The target is a Dabb family protein from an unclassified Oceanispirochaeta, possibly a single domain of it: MVRHIVLFSFNYPLDSNEVQELNSNFDKLPSLIPEVVKYAAGSNMSPENLEKGYQMCYVLDFKDAKDRDTYLVHPHHKAFVESAKPVLKDVLVFDFVPGEV

The starting binder is a 122-residue nanobody: QVQLVESGGGLVQAGGSLRLSCAASGSDFSILYAGWYRQAPGKQRELVAVIDNNGAADYADSVEGRSTISSDNAKNTVYLQLSSLKPEDTAVYYCNAVVRFLRRPGAKEGYWGQGTQVTVSS

The two are predicted to dock like this:
């Protein structure tokens, strides 16, 4: 399993129409791209003030790295990226393989 | 925890119809976006239809004109009506949904069902 973690910082307030539309489009990807086996997303609730300006976190799980690569080049993902560019101030991506039991 | 349970599959003769249901069990959420996929033996899983929380739907070319996706948001249930069924429609049909939690409106999760078999005989 590959876990794909995405953090976004926006050029607009979190409650703006621009960010709400971006999140609506992101929330469709797990249904439009079957390689996504798990999805979770949410806004920061940490009290430590260490988020460094990142406001939303999205976590996607894939069966393997091949399926993660298929997601990254998928036409729906590419369309999302193009629509998101003017809204995004910064992006952090971190992929890892969760521990196996 | 949210679980998606598909039902309504079975054996049907060509030209027939089936209505598939995807019930989202659990509490304190609403469905934002949902879809139906199918996977035939030896093939990749393919999109059949998707619907958003305003009822806007989109369909794969292979089922356009022969399928209708709908939702009952009060029951957290998504339906797929299949008509004019062909042997090529034989597959396991899977439901997917992204939900928003009502008590944590920034929190969203995506789920898959376990699938329901549709078999179309000639």
């Amino acid at each position: 399993m590959v876990r794909h973690i995405v953090l976004f910082s926006f050029n607009y307030p979190l409650d703006s129409n621009e960010v709400q539309e971006l999140n609506s489009n992101f929330d469709k990807l797990p249904s439009l791209i079957p390689e996504v086996v798990k999805y979770a997303a949410g806004s920061n609730m940490s009290p430590e003030n260490l988020e460094k300006g990142y406001q939303m976190c999205y976590v996607l799980d894939f069966k393997d790295a091949k399926d993660r690569d298929t997601y990254l080049v998928h036409p729906h993902h590419k369309a999302f990226v193009e629509s998101a560019k003017p809204v995004l101030k910064d992006v952090l991506v971190f992929d890892f393989v969760p521990g196996e039991v | 925890q949210v679980q998606l349970v598909e039902s309504g599959g079975g054996l049907v003769q060509a030209g027939g119809s089936l209505r598939l249901s995807c019930a989202a069990s659990g509490s304190d959420f609403s469905i934002l976006y949902a879809g139906w996929y199918r996977q035939a033996p030896g093939k990749q899983r393919e999109l059949v239809a998707v619907i958003d929380n305003n009822g806007a739907a989109d369909y794969a070319d292979s089922v356009e004109g022969r399928s209708t996706i709908s939702s009952d948001n009060a029951k957290n249930t998504v339906y797929l009506q299949l008509s004019s069924l062909k042997p090529e429609d034989t597959a396991v049909y899977y439901c997917n949904a992204v939900v928003r939690f009502l008590r944590r409106p920034g929190a969203k999760e995506g789920y898959w069902g376990q699938g329901t078999q549709v078999t179309v005989s000639s």

Residues are numbered sequentially along each chain, without an antibody numbering scheme. The site combines a helical stretch of the target, including D27, P30, S31 and L32, with a neighboring strand through V37, Y39 and A41. The nanobody's CDR3 runs along that strand, making backbone hydrogen bonds, while CDR1, CDR2 and the framework meet the helix. All structures and binding changes here come from computation, not experiment.

## Variant 1: G110V

The nanobody's G110, in CDR3, pairs backbone to backbone with target Y39. Valine here brings a large predicted loss, and no reliable bound arrangement emerges. Valine branches right beside the backbone, which may crowd the pairing.

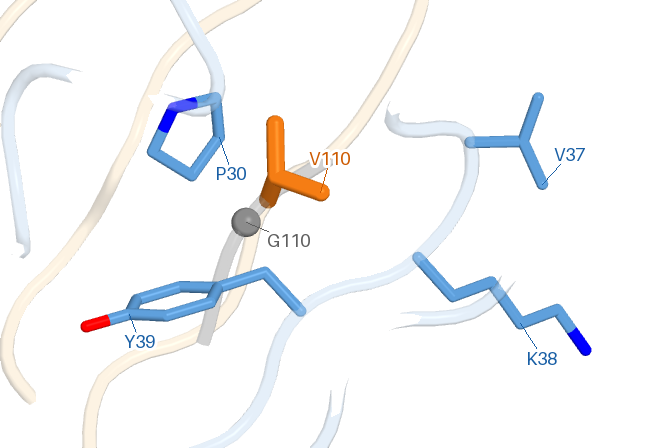
G110V near target P30, V37, K38 and Y39, with the old side chain gray, the new one orange and target residues blue. In every panel, a dashed line is a polar contact in that particular model; the description keeps to bonds found in a majority of the models.

## Variant 2: L32R+K108F

The binder's L32, in CDR1, only grazes target D27. Its K108, in CDR3, forms a salt bridge with D27 and a backbone hydrogen bond with target A41. The modelled interaction gets much weaker, with no dependable complex. Phenylalanine cannot make a salt bridge, a plausible cause, though L32R may share the blame.

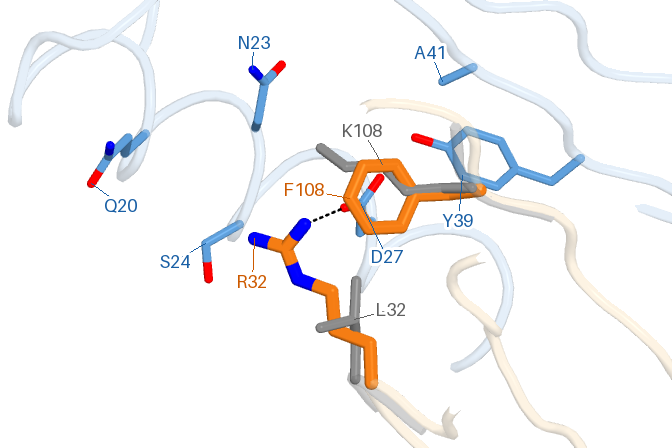
L32R+K108F with target N23, S24, D27, Y39 and A41.

## Variant 3: K108Q+G110Y

These mutations replace the lysine that pairs with target D27 and the glycine bonded to target Y39. The predicted effect is strongly negative, and the binding mode is uncertain. Losing the positive charge is again a suspect, but it cannot be separated from adding the tyrosine.

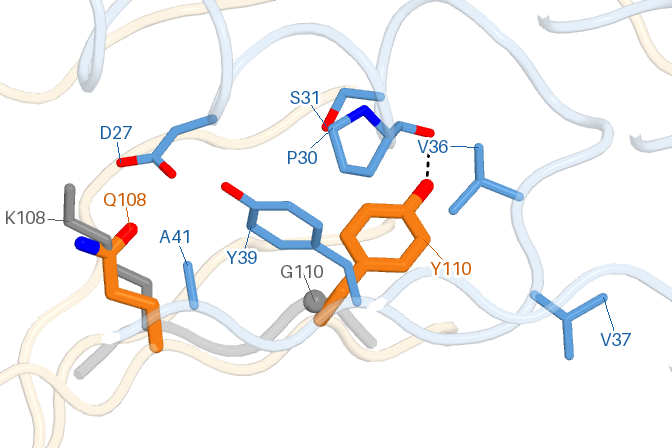
K108Q+G110Y beside target D27, P30, S31, V37, Y39 and A41.

## Variant 4: N96D

N96, at the base of CDR3, rests against target S31 and hydrogen bonds to both its side chain and its backbone. With aspartate, the nanobody is predicted to bind more tightly, and this becomes the best design so far. D96 keeps only the side-chain bond, while the binder's V50 reaches S31 and its W112 gains target P30 and V36. A charged carboxylate may accept the serine's hydrogen bond more strongly than an amide does.

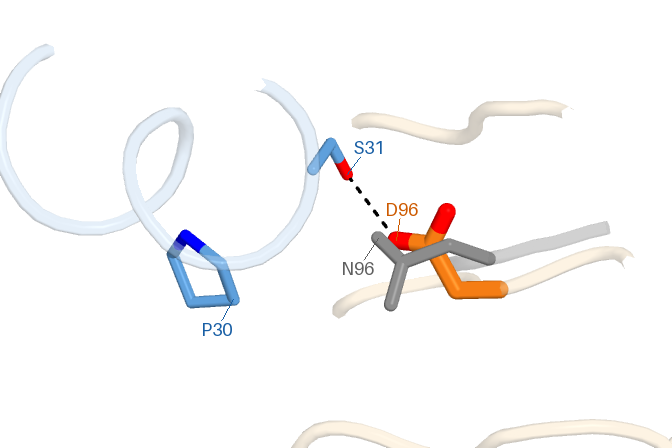
N96D next to target P30 and S31.

## Variant 5: A34L

On the N96D background, the binder's A34 in CDR1 makes only glancing contact with target S31. Leucine gives a predicted loss. It touches S31 just as lightly, and D96 even gains a bond to that residue's backbone, so the contacts do not explain the result.

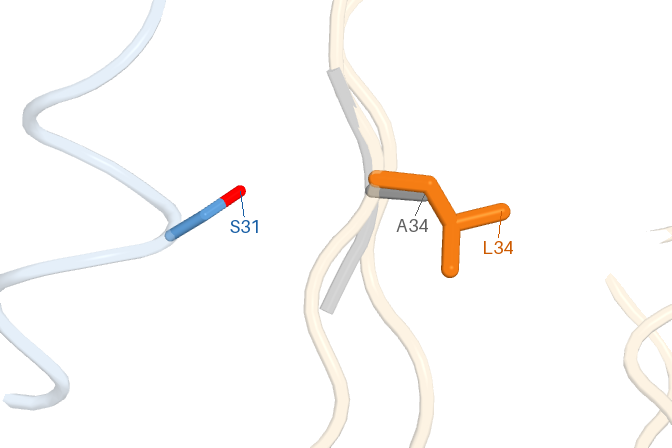
A34L and target S31.

## Variant 6: G35Y+A107G

The binder's G35 in CDR1 skims target S31, and A107 in CDR3 skims target A41. This pair is predicted to bind far more weakly, without a trustworthy placement on the target. Tyrosine may not fit where glycine sat, or the new glycine may loosen CDR3.

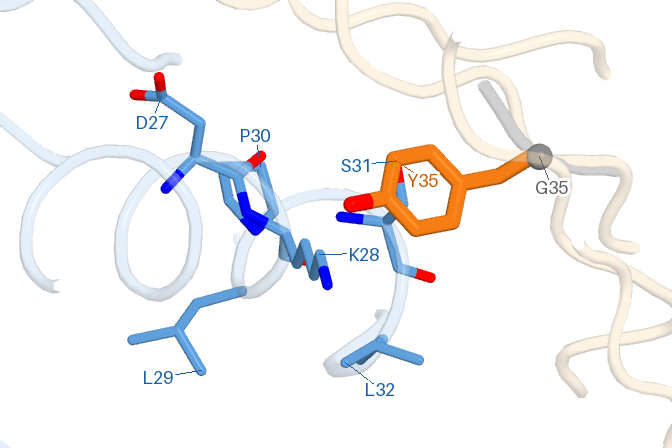
G35Y, with the variant laid onto the earlier design's pose, near target D27, K28, P30, S31 and L32.

## Variant 7: A34V+D96E

Both binder positions face target S31, A34 loosely and D96 through a hydrogen bond. The result is a large predicted loss. E96 still bonds to S31 and also reaches target P30, but the binder's Y33 and V50 leave S31, and W112 leaves P30. The longer acid, the bulkier valine or both may push the helix out of its seat.

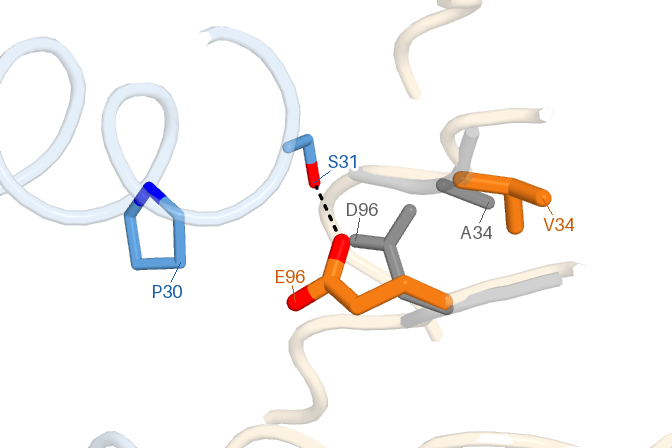
A34V+D96E facing target P30 and S31.

## Variant 8: D96Y

Here the aspartate bonded to target S31 is changed alone, and the modelled interaction gets weaker. Y96 lies against target P30 and S31 without a hydrogen bond, while the binder's V98 and W112 lose P30. The position seems to suit a short polar group better than a ring that displaces its neighbors.

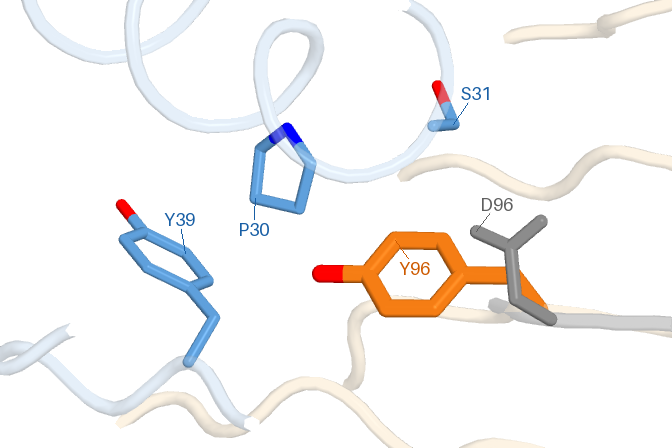
D96Y with target P30, S31 and Y39.

## Variant 9: Y33F+G110L

Y33 in CDR1 leans on target K28, S31 and L32, while G110 holds target Y39 through the backbone. Predicted binding is essentially unchanged, so neither mutation is kept. F33 retains the same partners, suggesting the hydroxyl is dispensable. L110 preserves the backbone bond and adds side-chain contact with target P30, K38 and Y39, but the binder's W112 loses packing nearby.

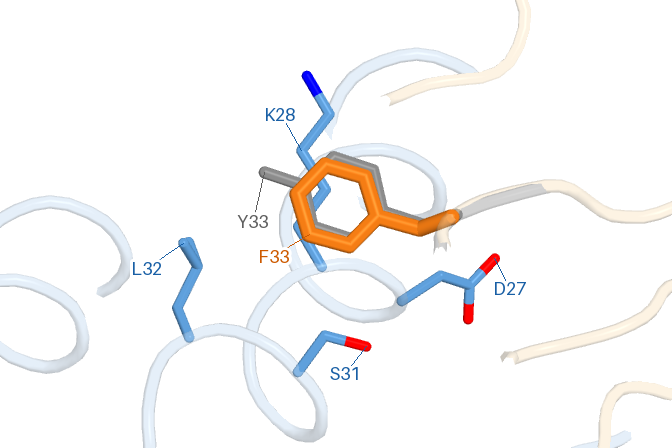
Y33F against target D27, K28, S31 and L32.

## Variant 10: K108R

The binder's K108 supplies the salt bridge to target D27 and the backbone bond to target A41. Arginine produces a predicted gain, making N96D+K108R the best design so far. R108 keeps both interactions and also packs against target N23, Y39 and A41, while the backbone of the binder's P105 picks up a hydrogen bond to target S43. The broad, flat guanidinium group probably fills the space between helix and strand better while preserving the charge.

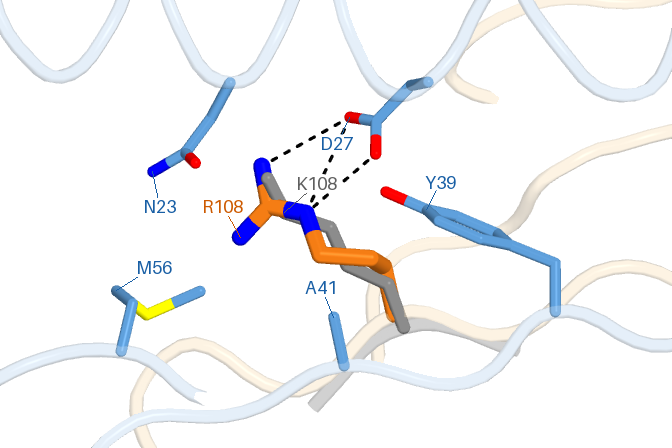
K108R among target N23, D27, Y39, A41 and M56.

## Variant 11: V98N+P105H

In CDR3, V98 nestles against target D27, P30 and Y39, and P105 has its new bond to target S43. The predicted effect is heavily negative, leaving no convincing complex. A polar amide may be a poor match for the proline and aromatic ring around position 98, although P105H could contribute.

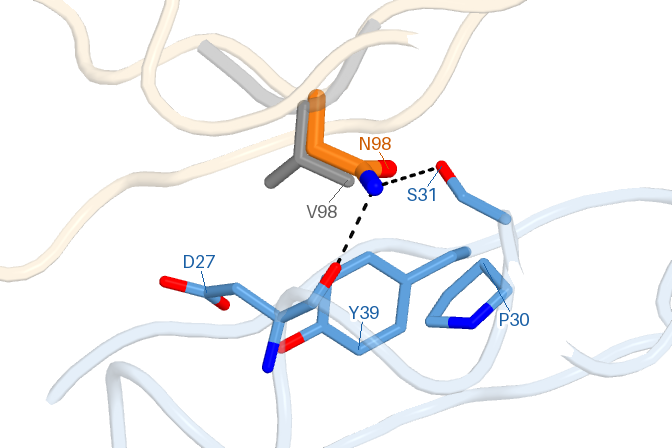
V98N near target D27, P30, S31 and Y39.

## Variant 12: P105R+A107L

The binder's P105 bonds to target S43, and A107 brushes target A41 and G42. This variant is predicted to bind more weakly. The S43 bond disappears, neither new side chain finds substantial contact, and the binder's R108 slips off target N23 and Y39. Together the mutations may distort the loop that positions R108.

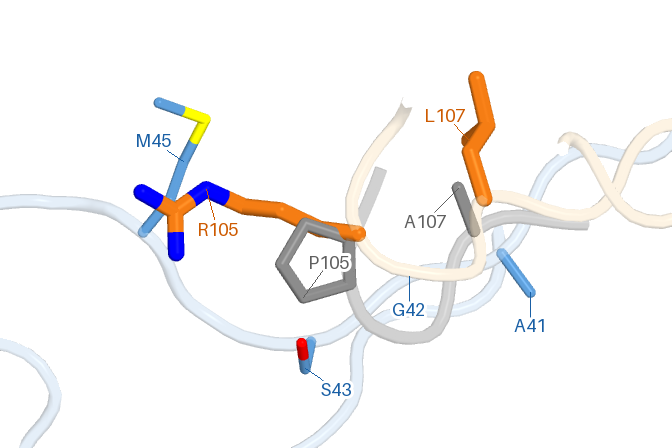
P105R+A107L along target A41, G42, S43 and M45.

## Variant 13: V98Y

This time the valine between target D27, P30 and Y39 is the only residue changed. The modelled interaction becomes far weaker, and the nanobody has no clear docking position. The space probably fits a compact side chain and cannot take a tyrosine.

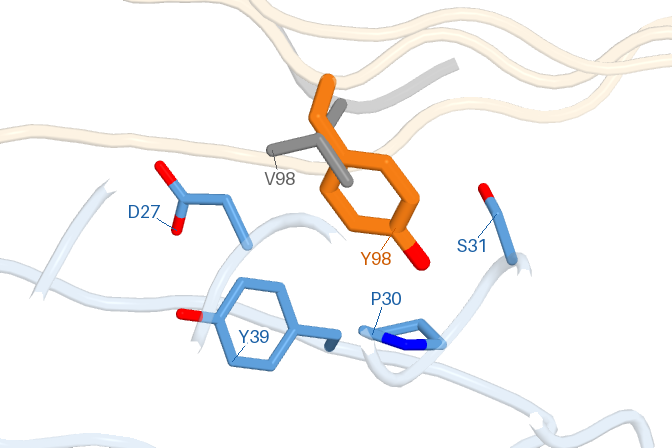
V98Y amid target D27, P30, S31 and Y39.

## Variant 14: G110L

The glycine paired with target Y39 becomes leucine, now alone and on the N96D+K108R background. The predicted effect is neutral, and glycine stays. L110 again keeps the backbone bond and covers target P30, K38 and Y39, while the binder's W112 gives up target P30 and V36. The gains and losses appear to cancel. Unlike valine, leucine branches farther from the backbone, which may be why it is tolerated.

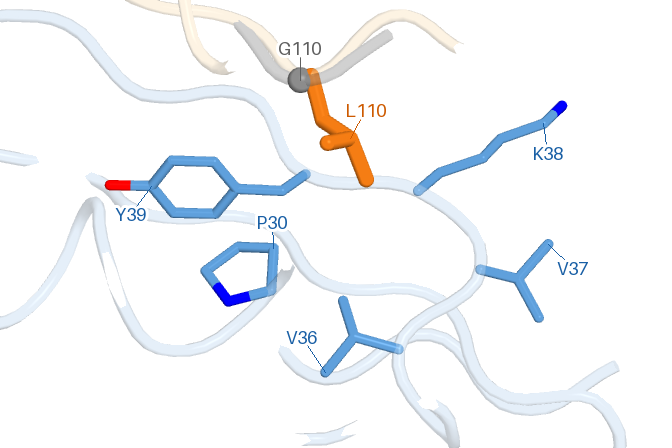
G110L with target P30, V36, V37, K38 and Y39.

## Variant 15: A107R

The binder's A107 sits at the fringe of target A41 and G42. Swapping in arginine leads to a predicted loss. R107 gains no real contact, and the bond from the binder's P105 to target S43 goes. A positive charge may be unwelcome here, though no acidic or basic partner shows why.

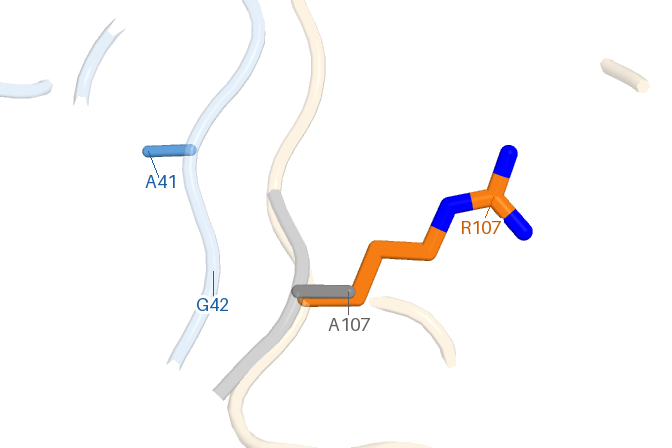
A107R beside target A41 and G42.

## Variant 16: V50N

V50 in CDR2 packs against the target's L32. With asparagine, the modelled interaction weakens. N50 hardly reaches that leucine, and the binder's V98 loses target P30. A polar amide is likely a poor substitute in this hydrophobic contact.

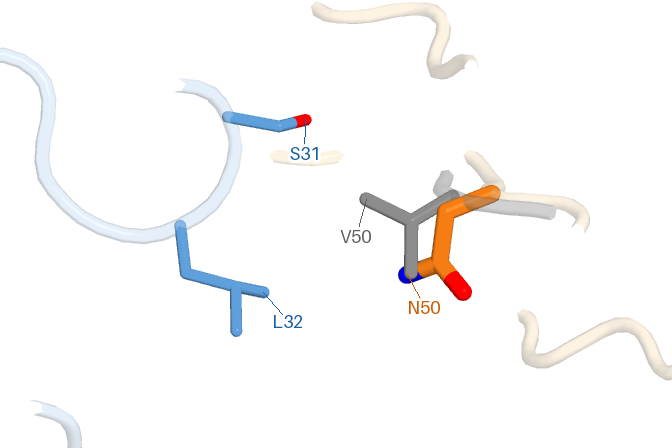
V50N near target S31 and L32.

## Variant 17: P105Q+A107E

These mutations replace the proline bonded to target S43 and the alanine skirting target A41 and G42. Predicted binding stays about level, and the pair is not carried forward. Q105 has no lasting target contact, and E107 remains peripheral. The S43 bond thus looks expendable, so its loss alone probably does not explain variants 12 and 15.

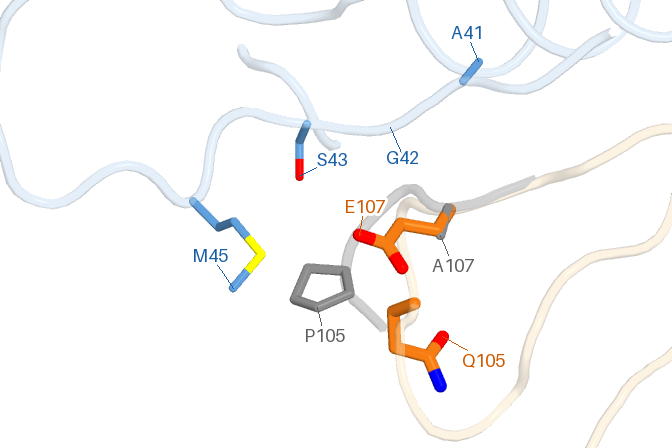
P105Q+A107E by target A41, G42, S43 and M45.

## Variant 18: G106Y+G110F

In CDR3, G106 hovers near target A41, G42, S43 and M56, and G110 pairs with target Y39. The predicted effect is positive, and both mutations are kept. Y106 packs against target L14, S43 and M56. F110 retains the backbone bond and lies against target P30 and Y39, while the binder's W112 loses target P30 and V36. Both rings plausibly bury hydrophobic surface that glycine left uncovered, but neither is tested alone, so the credit cannot be divided.

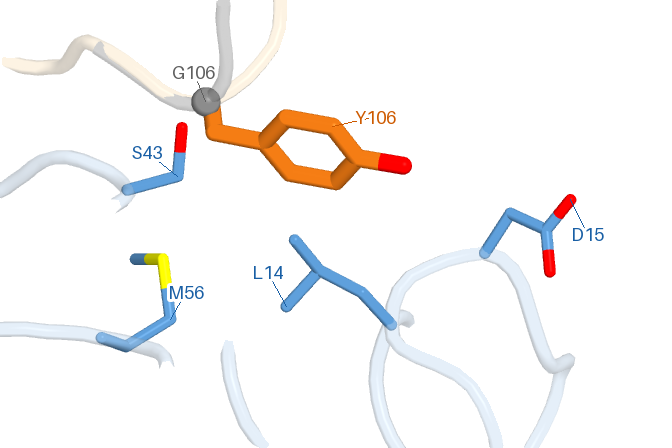
G106Y against target L14, D15, S43 and M56.

## The resulting design

The best design overall carries N96D+G106Y+K108R+G110F: QVQLVESGGGLVQAGGSLRLSCAASGSDFSILYAGWYRQAPGKQRELVAVIDNNGAADYADSVEGRSTISSDNAKNTVYLQLSSLKPEDTAVYYCDAVVRFLRRPYAREFYWGQGTQVTVSS

It is predicted to bind much more tightly than the starting nanobody, with a confidently modelled interface.

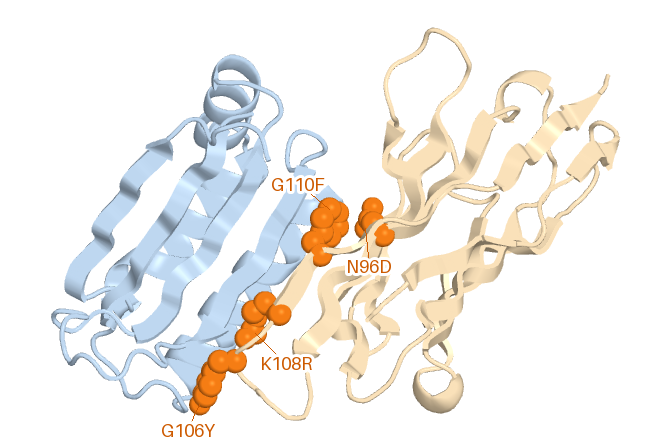
The whole complex, with the target pale blue, the binder pale orange and the side chains that differ from the start as orange spheres.

## What this target wants

The predictions favor a CDR3 that pairs with the target's strand, through backbone bonds from binder position 108 to A41 and from 110 to Y39. Position 108 does best with a positive charge for target D27, arginine ahead of lysine. Aromatic rings at 106 and 110 are favored as a pair, covering target L14 and M56 on one side and P30 and Y39 on the other.

Against the helix, the predictions favor small, well-matched side chains: aspartate at binder position 96 for target S31, valine at 98 beside target P30 and Y39, and valine at 50 for target L32. The binder's Y33 and Y37 complete the contact with the helix, and its W112 bonds to the backbone of target V37.

The changes to avoid, by these predictions, are extra bulk at binder positions 34, 96 and 98, asparagine at 50, arginine at 107 and valine at 110. Removing the charge at 108 or enlarging G35 also looks risky, though each appears only alongside another mutation.